User: The target is a DUF1330 domain-containing protein from Sphingomonadaceae: MHGAFILTTVTITDSQSFGEYRAAVGQVNARLGGEMLVRGGVREVLEGDAIEGEIVVALGFADAEAARAYITSPEYRALAPMRERAGHFTIRLVA

The starting minibinder is: SSEVERLERELEAELEVFGAALDEAVKLWEGVDPLKVFELQNPLDDLAEATTKVKMLEDPEEKARALRKAIRMAREGIAFFREAIRERRAQ

The predicted pose of the binder on its target:
Amino acid sequence: MHGAFILTTVTITDSQSFGEYRAAVGQVNARLGGEMLVRGGVREVLEGDAIEGEIVVALGFADAEAARAYITSPEYRALAPMRERAGHFTIRLVA
Amino acid sequence: SSEVERLERELEAELEVFGAALDEAVKLWEGVDPLKVFELQNPLDDLAEATTKVKMLEDPEEKARALRKAIRMAREGIAFFREAIRERRAQ
Repeated sequence: MHGAFILTTVTITDSQSFGEYRAAVGQVNARLGGEMLVRGGVREVLEGDAIEGEIVVALGFADAEAARAYITSPEYRALAPMRERAGHFTIRLVA
Repeated sequence: SSEVERLERELEAELEVFGAALDEAVKLWEGVDPLKVFELQNPLDDLAEATTKVKMLEDPEEKARALRKAIRMAREGIAFFREAIRERRAQ
């Protein structure tokens, strides 16, 4: 059961860099845990000002403390330059 | 163990088929549907995570179970890619 999750939305700006990032963060997730709850793209905006084609990912954790430990880990932090090249990311903790 | 070695060879064979099918599917869908291309790469992410976890295991029985799971994931990905190829070619 998940008491918290990290919600990430992405507008990809460099497809090659995004491919590299998704491979790298997958390695981090394999070692540090977290469960993929949502992984998809916005095919259609039904209401509001969201952007079509935006990627949505939710990674679940037991609680907010675990989610924060993941996001502040040296392994995850090391990926920031690659993530910044890959797109415009918004990363939120939801609990 | 010899079972782990056998499963590792089997996984390697499946990964070659997986890679070729993924490459073909991506080529057919790139420039057509960017979200489809994103979705086609999802099994690769999942398989990469699984293979990383296999490398972290030392117990032969646990490692064999993880390898069998990775082989199943590879086969499911191949089927998914082949379906995507059929879908695109029917267009």

Where do they meet?

Reply: All structures and binding effects here are computed predictions, with no laboratory measurement behind them. The binder lays its second helix across the target's helical stretch from Ser15 to Arg31 and the neighbouring strands. Binder Phe38 nestles among target Phe18, Arg22, Arg39, Gly40 and Ile55, while acidic binder residues pair with target Arg22, Arg39 and Arg43. Each candidate carries mutations in the binder and is compared with the reference, the best design so far.

User: What does Asp33→Gln do?

Reply: It is expected to hurt. Asp33, in a binder loop, forms a salt bridge with target Arg43, whereas neutral glutamine finds no lasting partner. Binder Glu49 and Thr52 also lose their contacts farther along the interface, so the cost may extend beyond the charge pair.

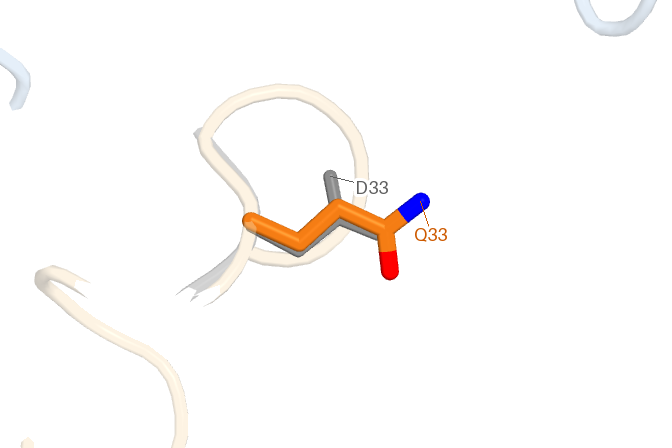
Asp33→Gln, with the old binder overlaid on the new pose, the old side chain gray and the new orange; target residues, otherwise blue, are too distant to appear. The close-ups each come from a single predicted structure, whose polar contacts are dashed; only those that persist from model to model count as bonds in the text.

User: And Thr52→Glu?

Reply: Predicted binding is about the same, so the reference stays. Thr52, on the second helix, hydrogen-bonds to target Gln27 and rests against target Ala30. Glutamate keeps neither contact, which suggests that they contribute little in this design.

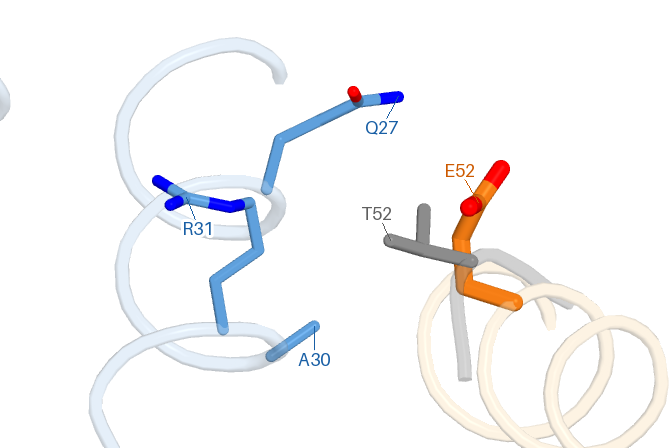
Thr52→Glu beside target Gln27, Ala30 and Arg31.

User: What about Asp33→Arg + Phe38→Val + Met56→Val?

Reply: This is a far poorer predicted binder. It cannot be placed reliably on the target, so its new contacts are unknown. Plausibly, valine underfills the space around Phe38, arginine repels target Arg43, and replacing Met56 disturbs its contact with target Arg31. No single mutation can be blamed.

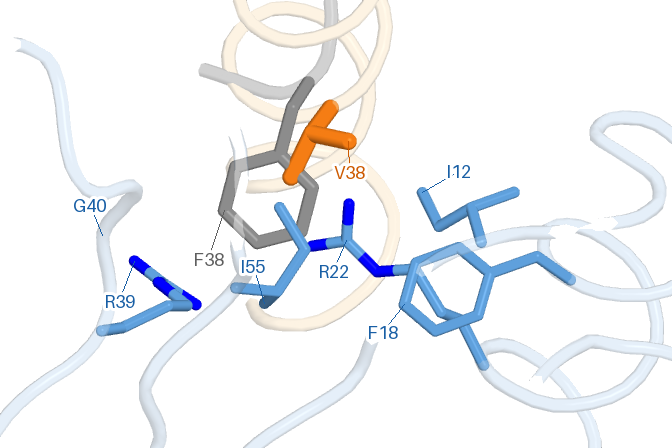
Phe38→Val among target Phe18, Arg22, Arg39 and Ile55.

User: How does Asp33→Pro fare?

Reply: It is expected to hurt badly. Proline gives up the salt bridge to target Arg43, and binder Leu35 loses touch with that arginine too. The hydrogen bond from binder Thr52 to target Gln27 also disappears. Proline restricts the backbone, which may explain why it costs more than glutamine here.

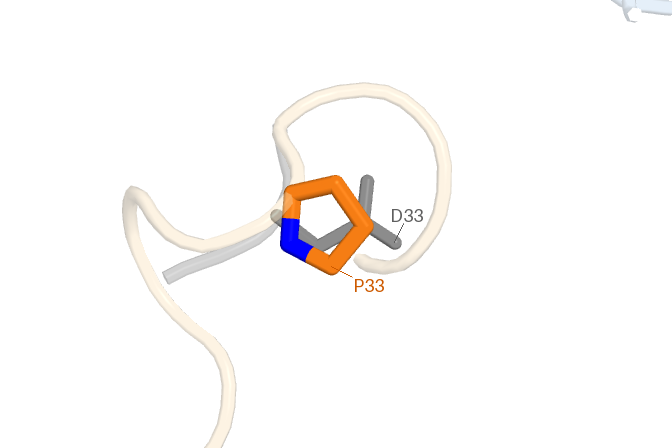
Asp33→Pro, with the old binder overlaid on the new pose and no target residue near enough to draw.

User: What happens with Asn42→Tyr?

Reply: The candidate is a poorer predicted binder. Asn42, on the second helix, hydrogen-bonds to target Arg22 and lies against target Arg39. Tyrosine bonds instead to the backbone of target Arg39 and Gly40, while binder Phe38 loses its backbone hydrogen bond with target Arg22 and its packing against target Arg39. The bulky ring seems to unsettle its neighbour.

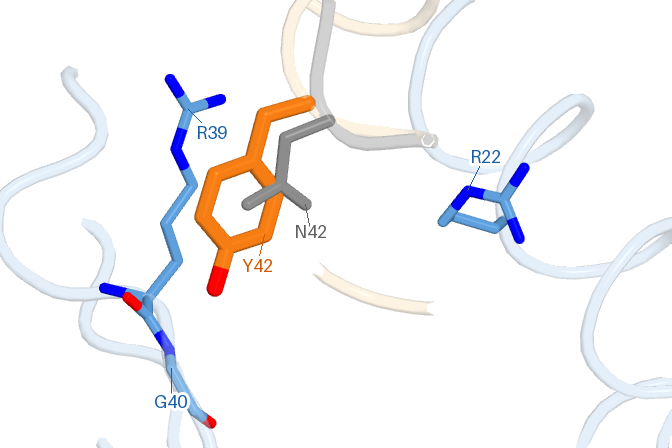
Asn42→Tyr near target Arg22, Arg39 and Gly40.

User: And Leu35→Met + Glu49→Leu + Lys53→Ala?

Reply: Little change is expected, and the reference stands. Methionine keeps target Gly41 and Gly53 but trades target Arg43 for Ile55. The other two mutations largely release target Ala30. The binder shifts, losing salt bridges to target Arg39 and Arg43 while gaining contacts at target Ser15, Gly19 and Arg22, so gains may offset losses.

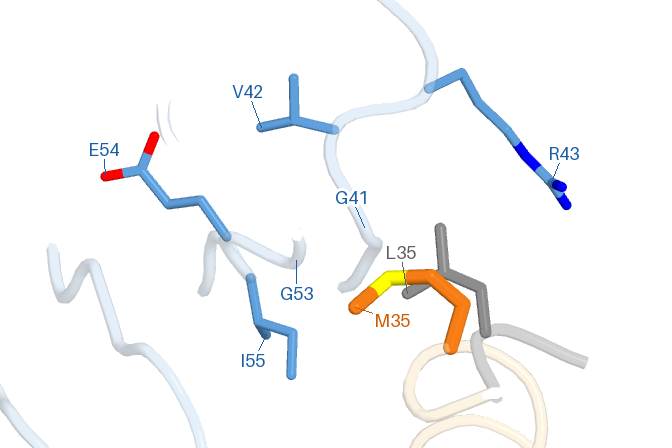
Leu35→Met beside target Gly41, Arg43, Gly53 and Ile55.

User: What does Asn42→Gln do?

Reply: It is expected to hurt greatly, and no dependable bound arrangement emerges. Glutamine has the same amide on a chain one carbon longer. The space by target Arg22 and Arg39 may demand a short side chain, though there are no new contacts to confirm that.

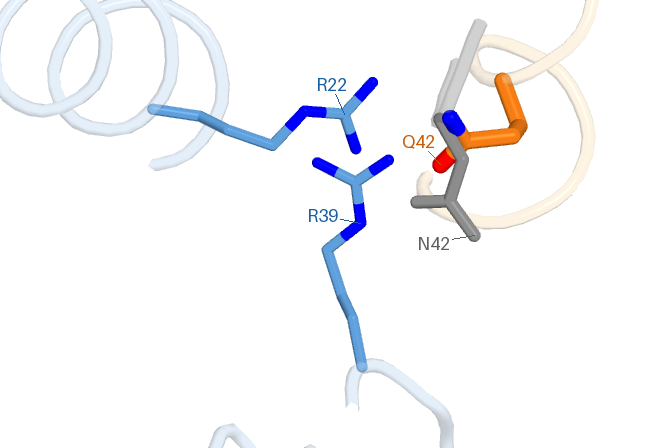
Asn42→Gln with target Arg22 and Arg39.

User: How about Gln41→Tyr?

Reply: This is a far better predicted binder and becomes the reference. Gln41, on the second helix, only grazes target Arg22. Tyrosine lies against target Ser15, Phe18, Gly19 and Arg22 and hydrogen-bonds to that serine's backbone. Glycine leaves room on a helix surface, which probably suits a flat ring. Binder Phe38 also reaches target Val57, and binder Leu44 settles onto target Gly19 and Ala23.

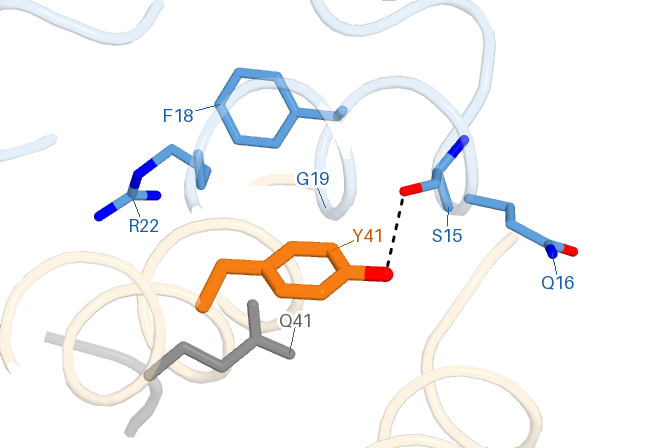
Gln41→Tyr with target Ser15, Phe18, Gly19 and Arg22.

User: What about Glu30→Thr + Tyr41→Asn + Asn42→Asp?

Reply: Together they are expected to hurt severely. Binder loop position 30 leaves target Ser15, Asn41 merely brushes target Arg22, and the binder shifts, with Leu44 losing its packing. Asp42 gains salt bridges to target Arg22 and Arg39, but these do not rescue the candidate. Losing the ring is a likely cost, although it is not isolated here.

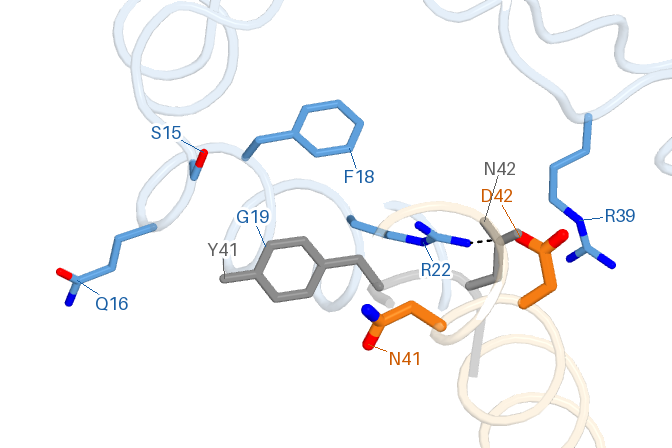
Tyr41→Asn + Asn42→Asp near target Ser15, Phe18, Arg22 and Arg39.

User: And Thr52→Gln?

Reply: It gives a far poorer predicted binder. Locally, packing moves from target Gln27 and Ala30 to Ala30 and Arg31. Elsewhere, binder Leu44 leaves target Gly19 and Ala23, and binder Asp46 loses its salt bridge with target Arg39. Those distant losses may matter more, since similarly sized glutamate is tolerated in the starting design.

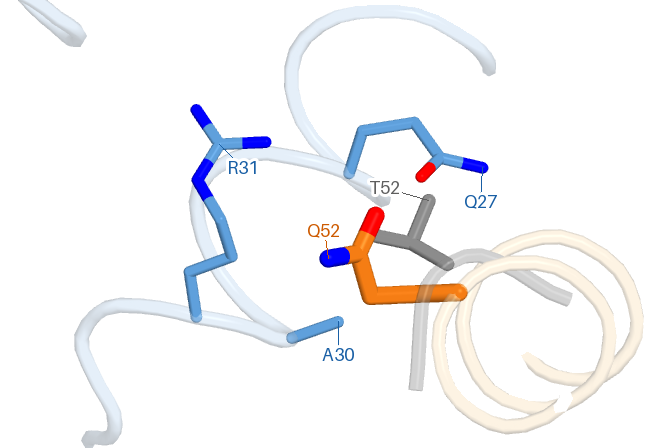
Thr52→Gln beside target Gln27, Ala30 and Arg31.

User: What happens with Pro34→Asn?

Reply: It is expected to help, and joins Tyr41 in the reference. At the start of the binder's second helix, proline hardly reaches target Ile12, whereas asparagine rests against it. The benefit may come from a closer fit to this strand residue, as no new hydrogen bond to the target appears.

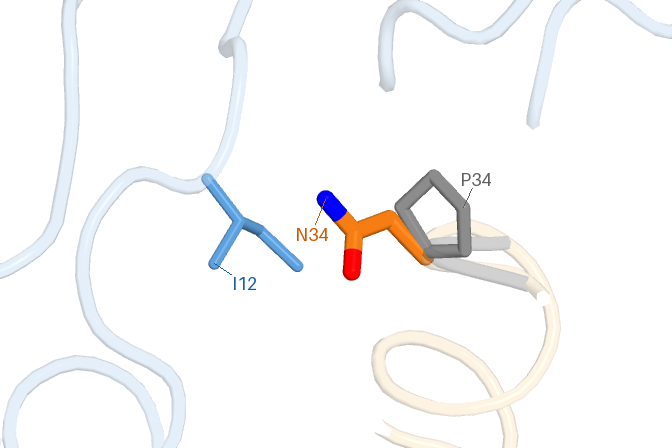
Pro34→Asn next to target Ile12.

User: How does Tyr41→Ala fare?

Reply: This candidate is a much poorer predicted binder. Alanine loses the bond to the backbone of target Ser15 and the packing against target Phe18 and Gly19, and scarcely meets target Arg22. Binder Glu30, Asn34 and Leu44 lose contacts too. This single mutation supports the idea that the tyrosine anchors its surroundings.

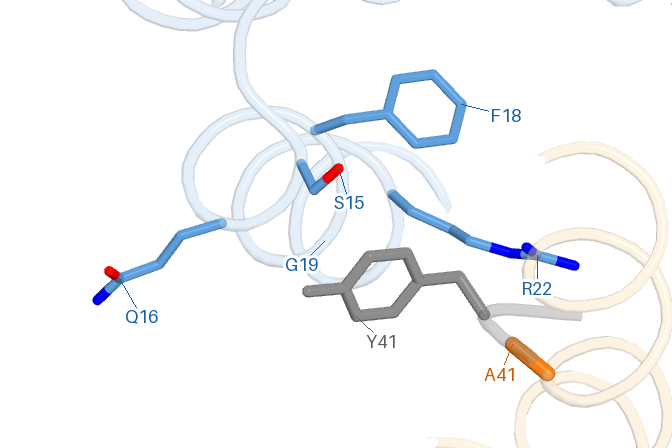
Tyr41→Ala with target Ser15, Phe18, Gly19 and Arg22.

User: What about Leu35→His + Asp45→Gln + Glu83→Arg?

Reply: The combination is expected to help, and all three enter the reference. Histidine keeps target Gly41 and Gly53, exchanges target Arg43 for Val42, and hydrogen-bonds to the backbone of target Glu54. Gln45 replaces salt bridges to target Arg22 and Arg39 with a hydrogen bond to the former, while binder Asn42 gains one to the latter. Position 83, on the binder's third helix, has no stable target contact either way. The new hydrogen bonds may contribute, but the credit cannot be divided.

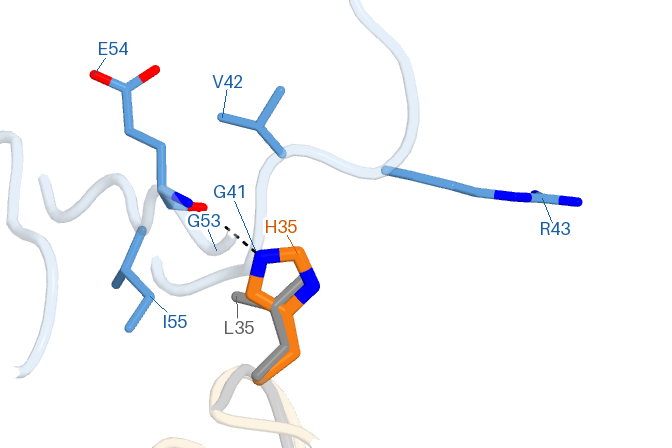
Leu35→His among target Gly41, Val42, Gly53 and Glu54.

User: And Glu30→Asn?

Reply: Predicted binding is essentially unchanged, so Glu30 stays. Both side chains hydrogen-bond from the binder loop to target Ser15. The shorter asparagine loses the accompanying packing, which appears to matter little.

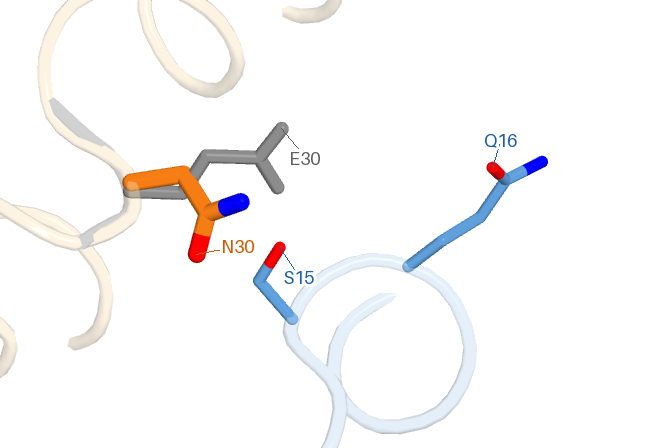
Glu30→Asn near target Ser15 and Gln16.

User: What does Glu49→Ile do?

Reply: It is expected to make little difference and is not kept. Glu49, on the second helix, lies over target Gly26, Asn29 and Ala30, and isoleucine retains the glycine and alanine contacts. Binder Gln45 and Thr52 pick up target Arg39 and Arg31, respectively. A more hydrophobic side chain seems to offer no net advantage here.

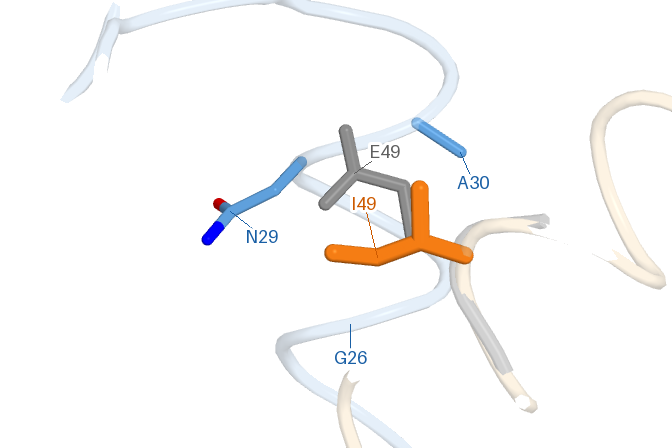
Glu49→Ile with target Gly26, Asn29 and Ala30.

User: How about Thr52→Arg?

Reply: The predicted effect is neutral, leaving the reference as it is. Arginine rests on target Gln27 and Ala30 just as threonine does, and binder Gln45 gains contact with target Val25. A long side chain can evidently fit, so size alone does not explain the glutamine result at this position.

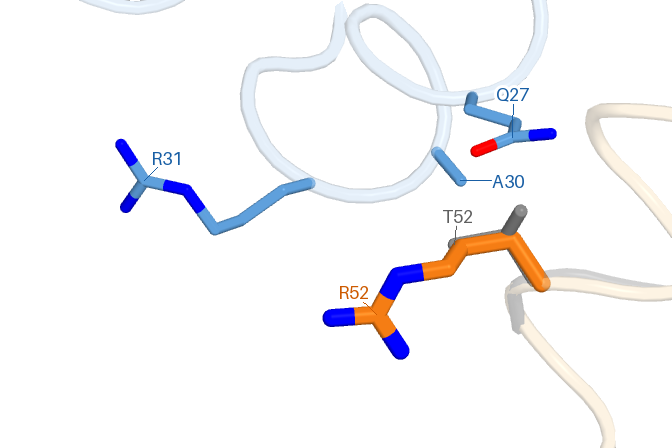
Thr52→Arg beside target Gln27, Ala30 and Arg31.

User: What happens with Asp23→Ile + Tyr41→Arg + Leu44→Tyr?

Reply: They are expected to hurt. Arg41 still bonds to target Ser15 and touches target Gly19, but loses target Phe18 and Arg22. Tyr44 keeps target Ala23 while losing Gly19, and position 23, on the binder's first helix, gives up a marginal contact with target Gln16. Hydrogen bonding may be unable to replace the ring's packing at binder position 41, though the other mutations could share the blame.

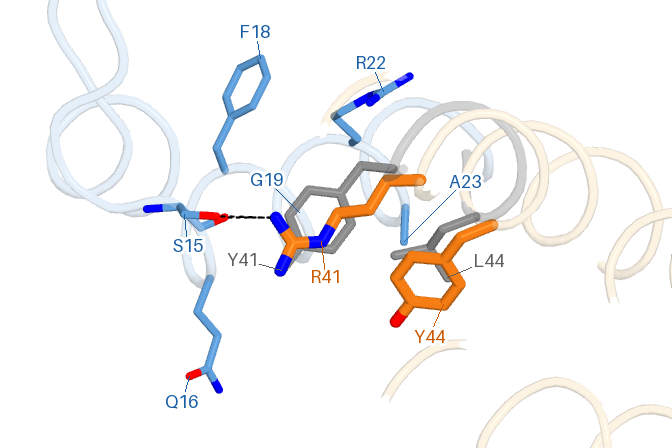
Tyr41→Arg + Leu44→Tyr along target Ser15, Phe18, Gly19, Arg22 and Ala23.

User: And His35→Ile + Asn42→Thr + Glu49→Gln?

Reply: This is a comparable predicted binder, and the reference holds. Isoleucine loses the backbone bond to target Glu54 but touches target Arg43, which again pairs with binder Asp33. Threonine keeps the hydrogen bond to target Arg22, though not the one to Arg39, consistent with a short polar residue suiting that spot. Gln49 covers the same surface as glutamate.

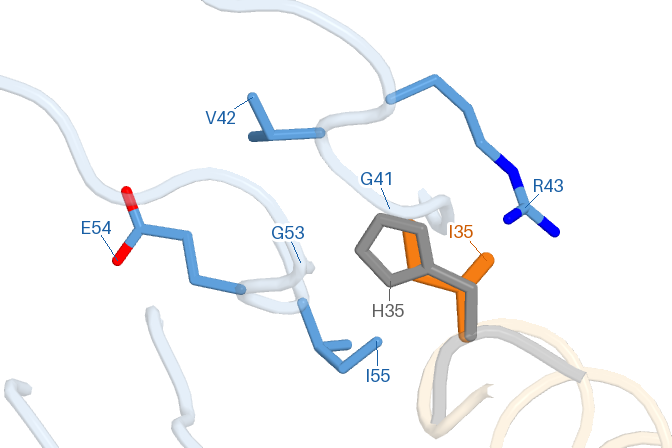
His35→Ile among target Gly41, Val42, Arg43 and Gly53.

User: What about Asn34→Gln + Gln45→Glu + Thr52→Glu?

Reply: No appreciable change is expected, so none is carried forward. Gln34 adds a hydrogen bond to the backbone of target Ile12. Glu45 forms a salt bridge with target Arg22 and touches target Val25, and Glu52 pairs with target Arg31, while binder Ala48 leaves target Gly26. The added polar contacts may only repay the cost of shedding water.

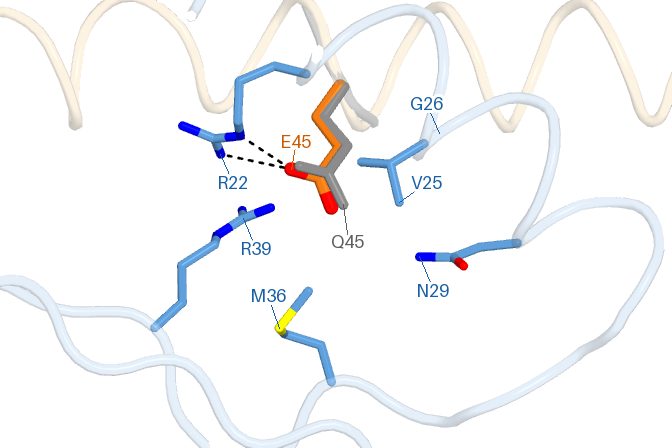
Gln45→Glu near target Arg22, Val25 and Arg39.

User: Which design comes out best overall?

Reply: The one carrying Pro34→Asn + Leu35→His + Gln41→Tyr + Asp45→Gln + Glu83→Arg. It is a far better predicted binder than the start, and its interface is modelled with confidence.

Its sequence is: SSEVERLERELEAELEVFGAALDEAVKLWEGVDNHKVFELYNPLQDLAEATTKVKMLEDPEEKARALRKAIRMAREGIAFFRRAIRERRAQ

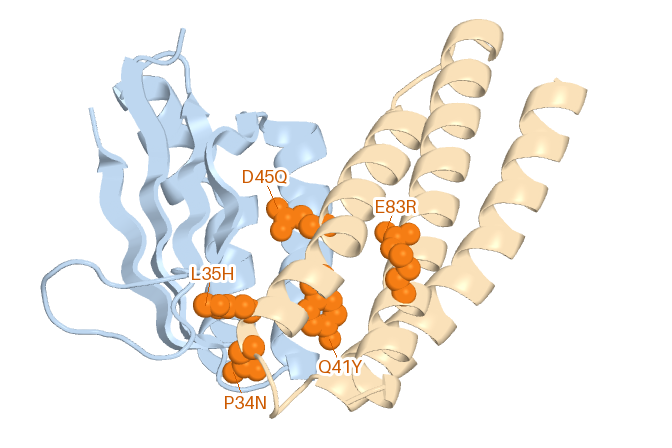
The whole final complex, with the target pale blue, the binder pale orange and side chains that differ from the start as orange spheres.

User: What does this target want from a binder?

Reply: The predictions favor a helix with two aromatic anchors. The clearest is binder Tyr41, which covers target Phe18, Gly19 and Arg22 and bonds to the backbone of target Ser15. The other is binder Phe38, seated between the target's helix and strands, although no mutation tests it alone.

Around them, the predictions favor a short polar residue at binder position 42 that bonds to target Arg22, and asparagine at position 34 against target Ile12. Binder Leu44 covers target Gly19 and Ala23, and binder Asp46 pairs with target Arg39. Binder His35 and Gln45 are favored as part of a set with Arg83, while positions 30, 35, 45 and 49 accept alternatives, some seen only in combination.

In the binder, the predictions argue against removing the ring at 41, placing glutamine or tyrosine at 42, replacing Asp33 with glutamine or proline, and putting glutamine at the otherwise tolerant position 52. Although the site is rich in arginine, extra salt bridges do not reliably improve predicted binding, and the largest gain comes with close aromatic packing and a backbone hydrogen bond.